Antibody variants against a phosphopantetheine-binding protein

The surface our antibody covers has an acidic loop running into a helix with exposed hydrophobic side chains, and beside it a second loop with accessible backbone. It belongs to a phosphopantetheine-binding protein from Fibrisoma montanum.

Here is the target: MVHRLASIFEDMGIPASKLTDDADLTSQLELDELDLVNLQLQIELVFSLYLTNQQWSTIRTVGQLRQTLTHRTRKGMKIKAL

And here is the starting binder, an antibody Fv: VH: QVQLQESGPGLVKPSETLSLTCTVSGGSISNSRLSWGWIRQPPGKGLEWIGSIYHTGITVYNPSLKSRVTISVDTSKNQFSLKMNSMTAADTAVYYCARKNRLRVISGGGQYSFALDYWGQGTLVTVSS VL: QSALTQPPSVSGAPGQRVAISCTGSSAKVINGRNVHWYQQLPRTAPKLLIYGTSSRPSGVPDRFSGSQSGTSASLVITGLQPEDEADYFCQSYDSSTTPPVFGTGTKVTVL

Structure prediction before any mutation:
């Protein structure tokens, strides 16, 4: 998980050293709306899961993103099996 | 050197569709560190962001314009394009394409910031009958 | 209404110092975010002048400097020269929106 998420950010031009748990995606990593749409898409593709707009809208920091991915991976595997 | 150049008609009739193309030279549009935008400036006025695109085709638009704007990319031609429907006199402006890039902060320490580092020359689009 | 307000104009004689403010409409704009500045010479496209609040791209003279404090950012031109006569725009992000926000623009006149 840590390496795959870090690779997505590095492909977008954000070095791994910036990915602290309290790093705000917009104010500190400077992601704009387009970057956030791309980030969501890359996460869904790499981790083979779906994030609802509500789930995505609650994520402000890298730490919150990591926490959500851990939770959604378990729930996403259940849903996909149906 | 990276250069951006807008091309398209300078005169559009009311209610018709504007179609502009930005040609990128001196660098590839297919780069996940970059994104590409359209900005306009009515004569004597400020800058308004229209929308942006990644080379993969992912787009976002200014909410006030979203219902009539489409931005697309053709990576084989190293180009991205703007279509804007239902043009009115209020849409008369200079239209720019621009590149968003990750730039190293000069203070050192490996810090970076994202800014619009290259702009096209702009093309005036007049909406008139 | 623009979320980033600049004075409509400032002026100075050659060699003088001028400063251009860029003020957010609320504490959520600029505060803790990078501000970028663009110079637009007459009848030309905007050009990146300052990025990341205080960094200069290659080719931009060191008489241009940027800073920020709270909800305000500032562009300072020292040693004002005739070629500095242009429009200057700040740009940042509003914490309530994701699109880039441009300031209202400031015309610098060299007397």
């Amino acid at each position: 998980m840590v390496h795959r998420l870090a690779s997505i950010f590095e492909d977008m031009g954000i070095p791994a050293s910036k990915l602290t748990d309290d790093a705000d995606l917009t104010s500190q990593l400077e992601l704009d709306e387009l970057d956030l749409v791309n980030l969501q898409l890359q996460i869904e593709l790499v981790f083979s899961l779906y994030l609802t707009n509500q789930q995505w809208s609650t994520i402000r920091t890298v730490g919150q993103l990591r926490q959500t991915l851990t939770h959604r991976t378990r729930k996403g595997m259940k849903i996909k099996a149906l | 050197q990276v250069q951006l150049q807008e091309s398209g008609p300078g005169l559009v009739k009311p209610s018709e569709t504007l179609s502009l193309t930005c040609t990128v030279s001196g660098g590839s549009i297919s780069n996940s560190r970059l994104s590409w935008g359209w900005i306009r400036q009515p004569p004597g006025k400020g800058l308004e962001w229209i929308g942006s695109i990644y080379h993969t085709g992912i787009t976002v638009y200014n909410p006030s314009l979203k219902s009539r704007v489409t931005i697309s990319v053709d990576t084989s031609k190293n180009q991205f394009s703007l279509k804007m429907n239902s043009m009115t006199a209020a849409d008369t402006a200079v239209y720019y394409c621009a590149r968003k890039n990750r730039l190293r902060v000069i203070s050192g320490g490996g810090q970076y910031s994202f800014a619009l580092d290259y702009w096209g020359q702009g093309t005036l689009v007049t909406v008139s009958s | 209404q623009s979320a980033l307000t600049q004075p409509p104009s400032v002026s100075g004689a050659p060699g003088q110092r001028v400063a251009i403010s860029c003020t957010g409409s609320s504490a959520k704009v600029i505060n803790g975010r990078n501000v970028h500045w663009y110079q637009q010479l007459p009848r030309t496209a905007p050009k990146l002048l300052i990025y990341g609040t205080s960094s200069r791209p290659s080719g931009v003279p060191d008489r241009f400097s940027g800073s920020q404090s709270g909800t305000s950012a500032s562009l300072v031109i020292t040693g004002l020269q005739p070629e500095d006569e242009a429009d200057y725009f700040c740009q940042s992000y509003d914490s309530s929106t994701t699109p880039p926000v441009f300031g209202t623009g400031t015309k610098v006149t060299v007397l």

Every structure and binding effect we discuss is inferred by computation, and none is measured. Residues are numbered sequentially along each chain, without an antibody numbering scheme. Each trial mutates the best design so far, the current lead, and is compared with it.

Trial 1. We begin with heavy-chain I58V in CDR-H2 and light-chain N34S in CDR-L1. According to the prediction, this variant binds better than the starting design, and it becomes the current lead. The valine still touches target L34 and V37 but no longer reaches N38 and L41. The serine keeps the asparagine's hydrogen bond to target E30 without pressing against that residue. A smaller donor may fit more comfortably there, but we cannot credit either mutation alone.

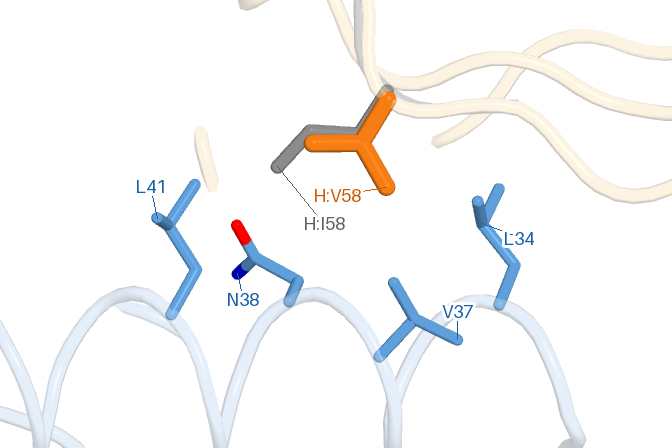
Heavy-chain I58V is shown with the old side chain in gray, the new one in orange, and target L34, V37, N38 and L41 in blue. Only one of the repeated predictions is pictured each time, with dashes for its possible hydrogen bonds; the text goes by what most predictions agree on, which may be fewer bonds.

Trial 2. For the binder carrying heavy-chain Y54N, in CDR-H2, predicted association is strongly disfavored relative to the current lead. The tyrosine lies against target L34 and N38 and hydrogen-bonds to D35, whereas asparagine only grazes L34. It is probably too short to replace either the ring or its hydroxyl, and we keep the tyrosine.

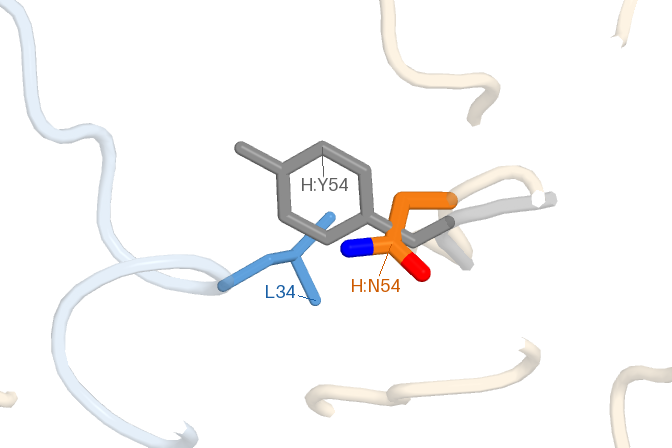
Heavy-chain Y54N is shown beside target L34, with the old binder laid onto the new pose.

Trial 3. Next come heavy-chain R33K, in CDR-H1, and heavy-chain V58I. The computed outcome is a likely tighter binder, and both mutations carry forward. The lysine touches target M12 as well as G13, the restored isoleucine regains target N38 and L41, and nearby heavy-chain S32 gains a hydrogen bond to the backbone of target D11. Fuller coverage of the helix may help, but notice that this position has now changed in both directions within improved pairs, so its own effect is unresolved.

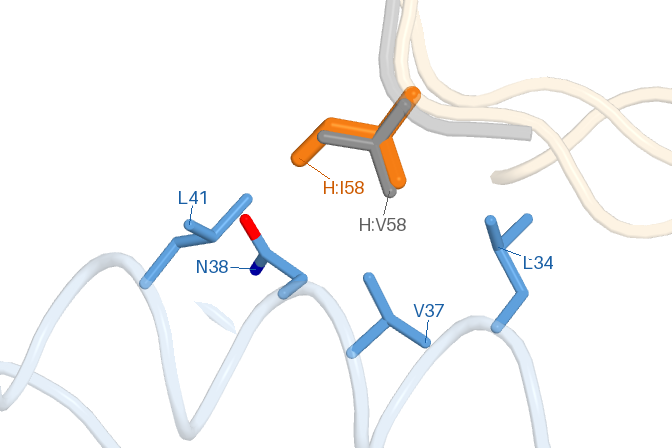
Heavy-chain V58I is shown with target L34, V37, N38 and L41.

Trial 4. Applied together, heavy-chain S52Y in CDR-H2 and light-chain Y93R in CDR-L3 are predicted to be highly detrimental to binding. In the current lead, which we keep, the serine just brushes target L34 and the tyrosine rests on target D32. The variant cannot be placed reliably, so we have no new contacts to read. An arginine near an acid sounds attractive, but it costs an aromatic ring, and the new tyrosine may lack room.

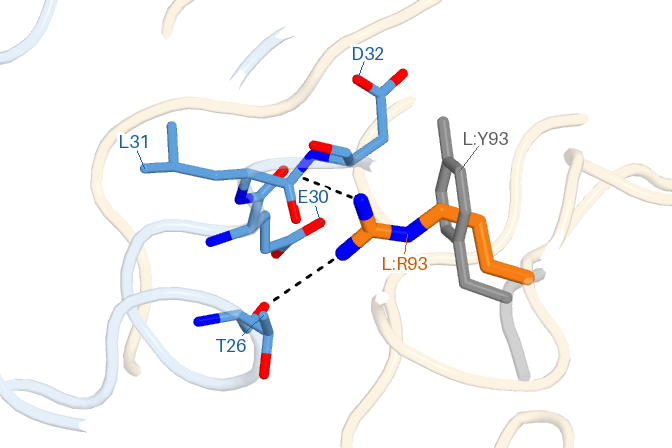
Light-chain Y93R is shown with target T26, E30, L31 and D32.

Trial 5. We check heavy-chain Y54D in silico, and it looks like a major downgrade. The tyrosine that covers target L34 and N38 is gone, and no dependable binding arrangement emerges. Negative charge may be unwelcome on this acidic surface, but neutral asparagine also fares badly, so loss of the large aromatic side chain is the likelier common cause. The tyrosine stays.

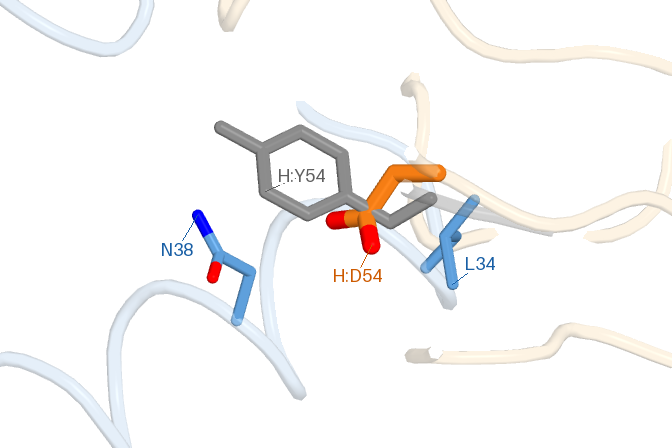
Heavy-chain Y54D is shown near target L34 and N38, with the variant laid onto the earlier design's pose.

Trial 6. Now consider light-chain T98N, in CDR-L3. According to the prediction, it binds better than the current lead, and we adopt it. Where threonine touches only target E33, asparagine sits against T26, D32 and L36, and its backbone hydrogen-bonds to that of E33. Light-chain T97 also comes to rest on target E33, and the backbone of heavy-chain F114 bonds to target E30. The small, neutral amide seems to seat the binder more snugly on the acidic loop.

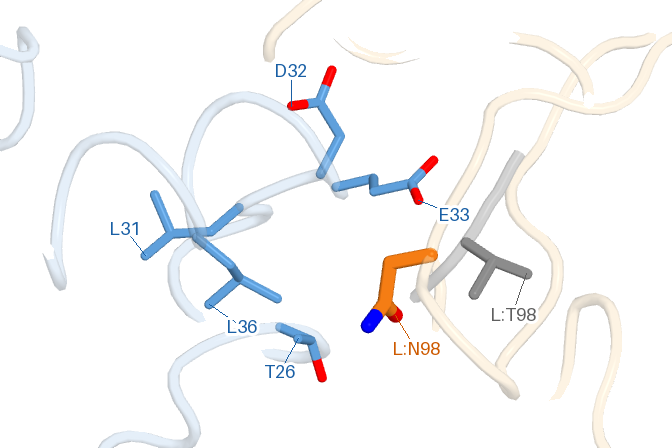
Light-chain T98N is shown among target T26, L31, D32, E33 and L36.

Trial 7. For the binder carrying light-chain G32V, in CDR-L1, and light-chain N98L, modelled association is disfavored, so neither is kept. The valine makes firmer contact with target S27 than glycine does, but light-chain R33 loses its own contact there. The leucine touches target T26, D32 and E33 while giving up L36 and the backbone hydrogen bond, and light-chain T97 comes off target E33. From this pair alone, either mutation could be responsible.

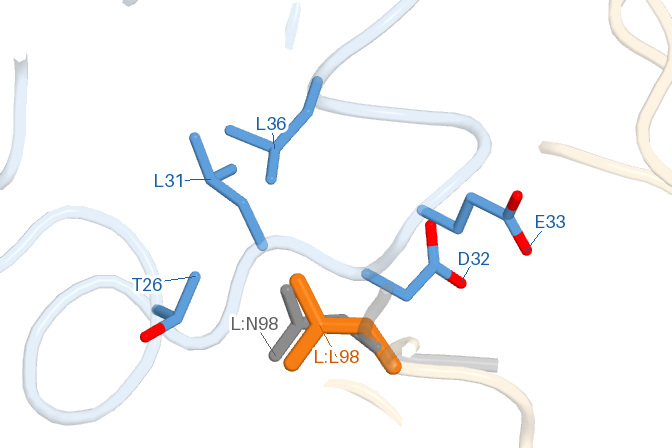
Light-chain N98L is shown with target T26, L31, D32, E33 and L36.

Trial 8. With heavy-chain S52V and, in CDR-H3, heavy-chain S113K, the computed outcome is a likely far looser binder. In the current lead, the first serine lightly touches target L34 and the second hydrogen-bonds to target E30. The variant gives no trustworthy structure. Valine may crowd its site, or lysine may be too long to reproduce the bond despite its complementary charge. Both serines remain.

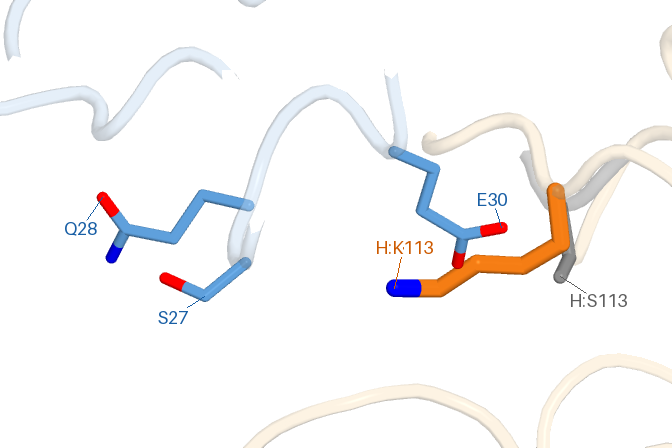
Heavy-chain S113K is shown near target S27, Q28 and E30, with the variant laid onto the earlier design's pose.

Trial 9. Applied by itself, light-chain N98L is predicted to be detrimental to binding. The leucine touches target T26 and E33 but loses D32, L36 and the backbone bond to E33. The contact of light-chain T97 with target E33 and the bond from heavy-chain F114 to target E30 also disappear. So leucine is a setback even without the valine of trial 7, plausibly because it unseats the loop, and we retain asparagine.

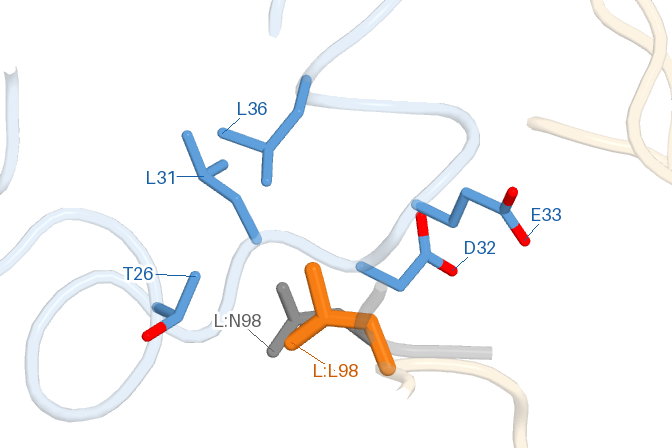
Light-chain N98L is shown beside target T26, L31, D32, E33 and L36.

Trial 10. We check light-chain R33N in CDR-L1 with light-chain P99K in CDR-L3, and in silico it looks like a wash. The arginine lies along target T26 and S27 and hydrogen-bonds to the backbone of T26 and L31, while asparagine merely skims S27. Meanwhile, the lysine forms a salt bridge with target E33, which proline hardly reaches. A loss and a gain may be cancelling, and the current lead stands.

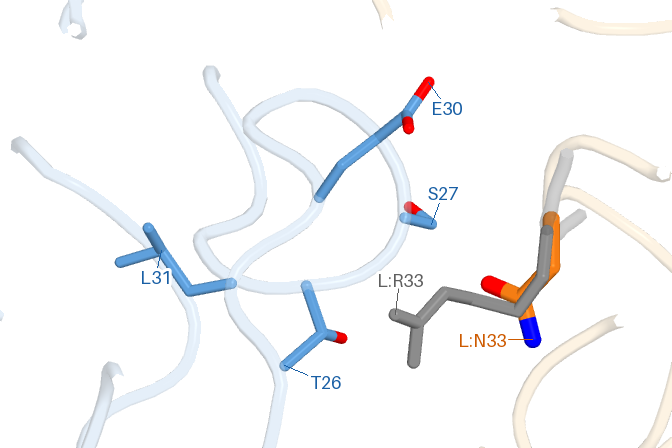
Light-chain R33N is shown with target T26, S27, E30 and L31.

Trial 11. According to the prediction, the variant with heavy-chain G110R in CDR-H3 and light-chain T97I in CDR-L3 binds about as well as the current lead. The glycine only grazes target K18, whereas arginine forms a salt bridge with target E30, and heavy-chain Y112 adds contacts with target I14, K18 and the backbone of L29. Isoleucine touches target E33 as threonine does. The added contacts do not explain the flat result, and neither mutation is kept.

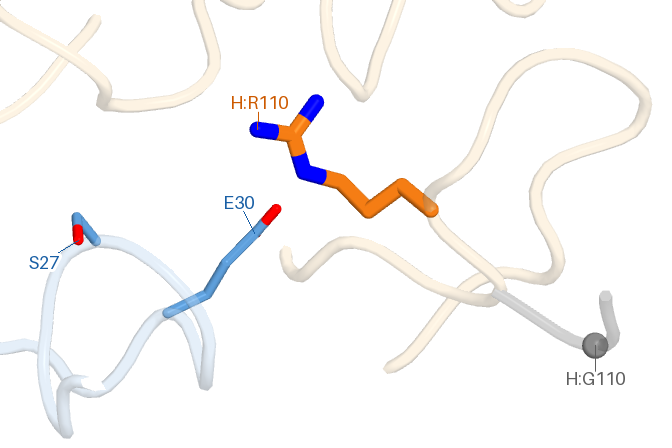
Heavy-chain G110R is shown near target S27 and E30, with the old binder laid onto the new pose.

Trial 12. For the binder carrying light-chain T97S, predicted association is on par with the current lead, which stays. Removing the methyl group nearly abolishes this residue's contact with target E33, suggesting that the contact contributes little.

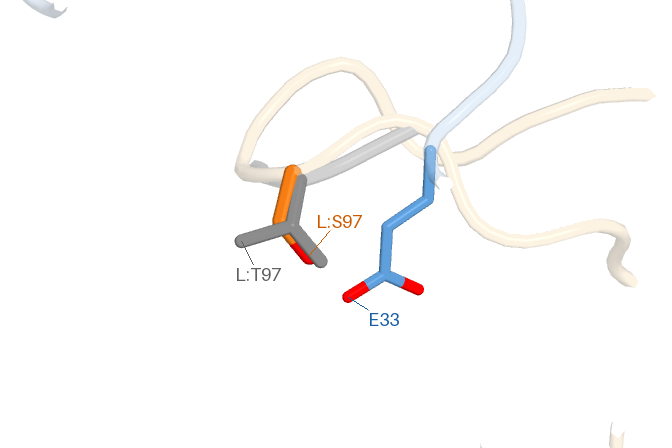
Light-chain T97S is shown beside target E33.

Trial 13. Now we pair heavy-chain G110A with light-chain S34G. The calculation points to a much looser binder, and we set it aside. The alanine makes only glancing contact with target P15 and K18, while the new glycine loses the serine's hydrogen bond to target E30. Heavy-chain S113 and F114 lose their bonds to that glutamate too, heavy-chain S32 trades its bond to target D11 for simple contact, and heavy-chain R102 comes near the like-charged target K18. Disruption around the glutamate is a plausible cause, although the alanine may share the blame by reshaping CDR-H3.

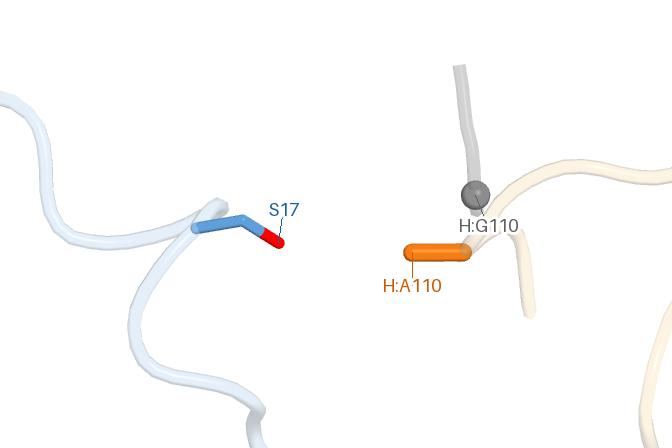
Heavy-chain G110A is shown with target S17.

Trial 14. Applied to this binder, heavy-chain S32R in CDR-H1 and light-chain N98D are predicted to be severely detrimental, and we keep neither. They replace the serine that bonds to the backbone of target D11 and the asparagine nestled against target T26, D32 and L36. The modelled complex is too uncertain to interpret. Aspartate could be repelled by target D32 and E33, or arginine could be too bulky for the serine's place.

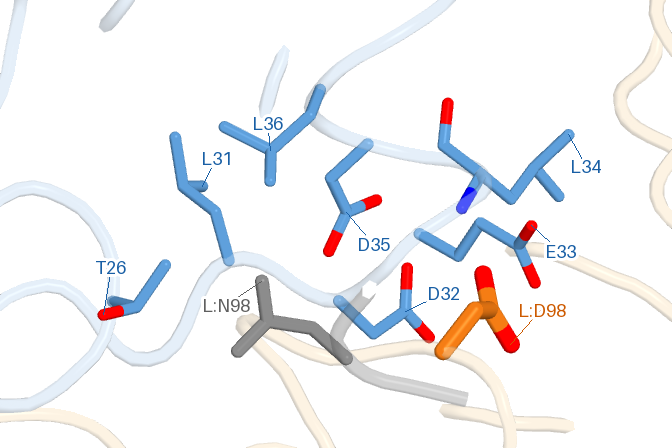
Light-chain N98D is shown with target T26 and L31 through L36, with the variant laid onto the earlier design's pose.

Trial 15. Checked in silico, heavy-chain V60F in CDR-H2 looks like a downgrade. Phenylalanine touches target E33 and L34 just as valine does, but its neighbors' contacts shift. Light-chain N98 exchanges target T26 and L36 for contact with E33 and a bond to the backbone of L31, and light-chain T97 leaves target E33. The larger ring may be nudging CDR-L3 aside, and the valine stays.

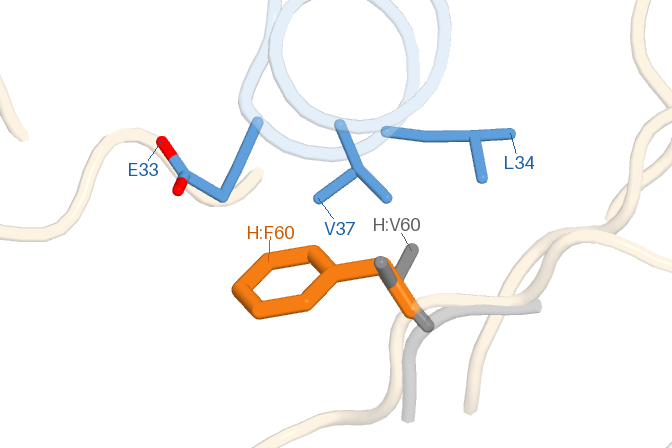
Heavy-chain V60F is shown with target E33, L34 and V37.

Trial 16. According to the prediction, heavy-chain R102M, in CDR-H3, binds worse than the current lead. Methionine preserves the contact with target G13 but cannot donate arginine's hydrogen bond to its backbone. That bond, perhaps along with the positive charge, appears to matter, and we keep the arginine.

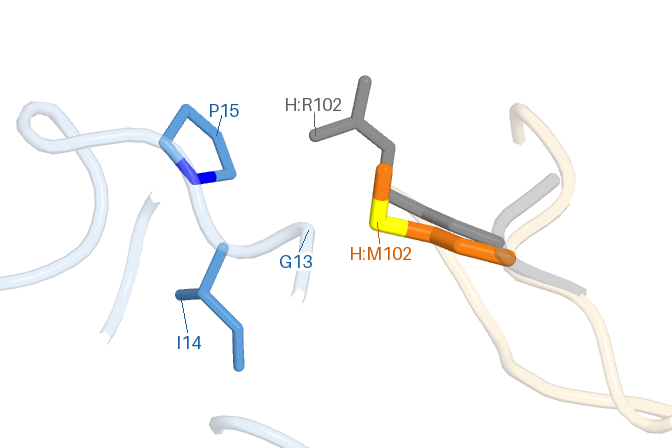
Heavy-chain R102M is shown with target G13, I14 and P15.

The best design overall is therefore the one from trial 6, which is predicted to bind far better than the start. It differs by heavy-chain R33K, light-chain N34S and light-chain T98N.

Here is its sequence: VH: QVQLQESGPGLVKPSETLSLTCTVSGGSISNSKLSWGWIRQPPGKGLEWIGSIYHTGITVYNPSLKSRVTISVDTSKNQFSLKMNSMTAADTAVYYCARKNRLRVISGGGQYSFALDYWGQGTLVTVSS VL: QSALTQPPSVSGAPGQRVAISCTGSSAKVINGRSVHWYQQLPRTAPKLLIYGTSSRPSGVPDRFSGSQSGTSASLVITGLQPEDEADYFCQSYDSSTNPPVFGTGTKVTVL

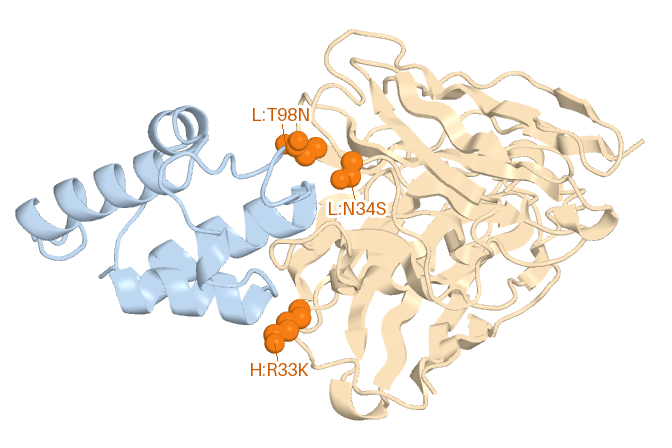
The whole final complex is shown with the target in pale blue, the binder in pale orange, and the side chains that differ from the start as orange spheres.

So what does this target want from a binder? Along its acidic loop, the predictions favor compact, neutral, polar residues: asparagine at light-chain 98, the one improvement isolated by a single mutation, and serines at light-chain 34 and heavy-chain 113 that bond to target E30. Heavy-chain K100 makes salt bridges with target D32 and D35, though it is never varied. No pair that adds a positive charge improves predicted binding, so fit seems to matter more than charge alone.

On the helix, the predictions favor an aromatic tyrosine at heavy-chain 54, with modest branched hydrophobic residues at heavy-chain 58 and 60. At the backbone of target G13, they favor a long hydrogen-bond donor, heavy-chain R102, with heavy-chain S32 and K33 covering the adjacent stretch. Light-chain 97 appears tolerant of change.

The predictions argue against short polar replacements at heavy-chain 54, a bulky ring at heavy-chain 60, leucine at light-chain 98 and losing the donor at heavy-chain 102. Less certainly, because the evidence comes from pairs, they favor keeping heavy-chain 32 and 52 small, light-chain 93 aromatic, light-chain 34 able to donate a hydrogen bond, and light-chain 98 free of negative charge.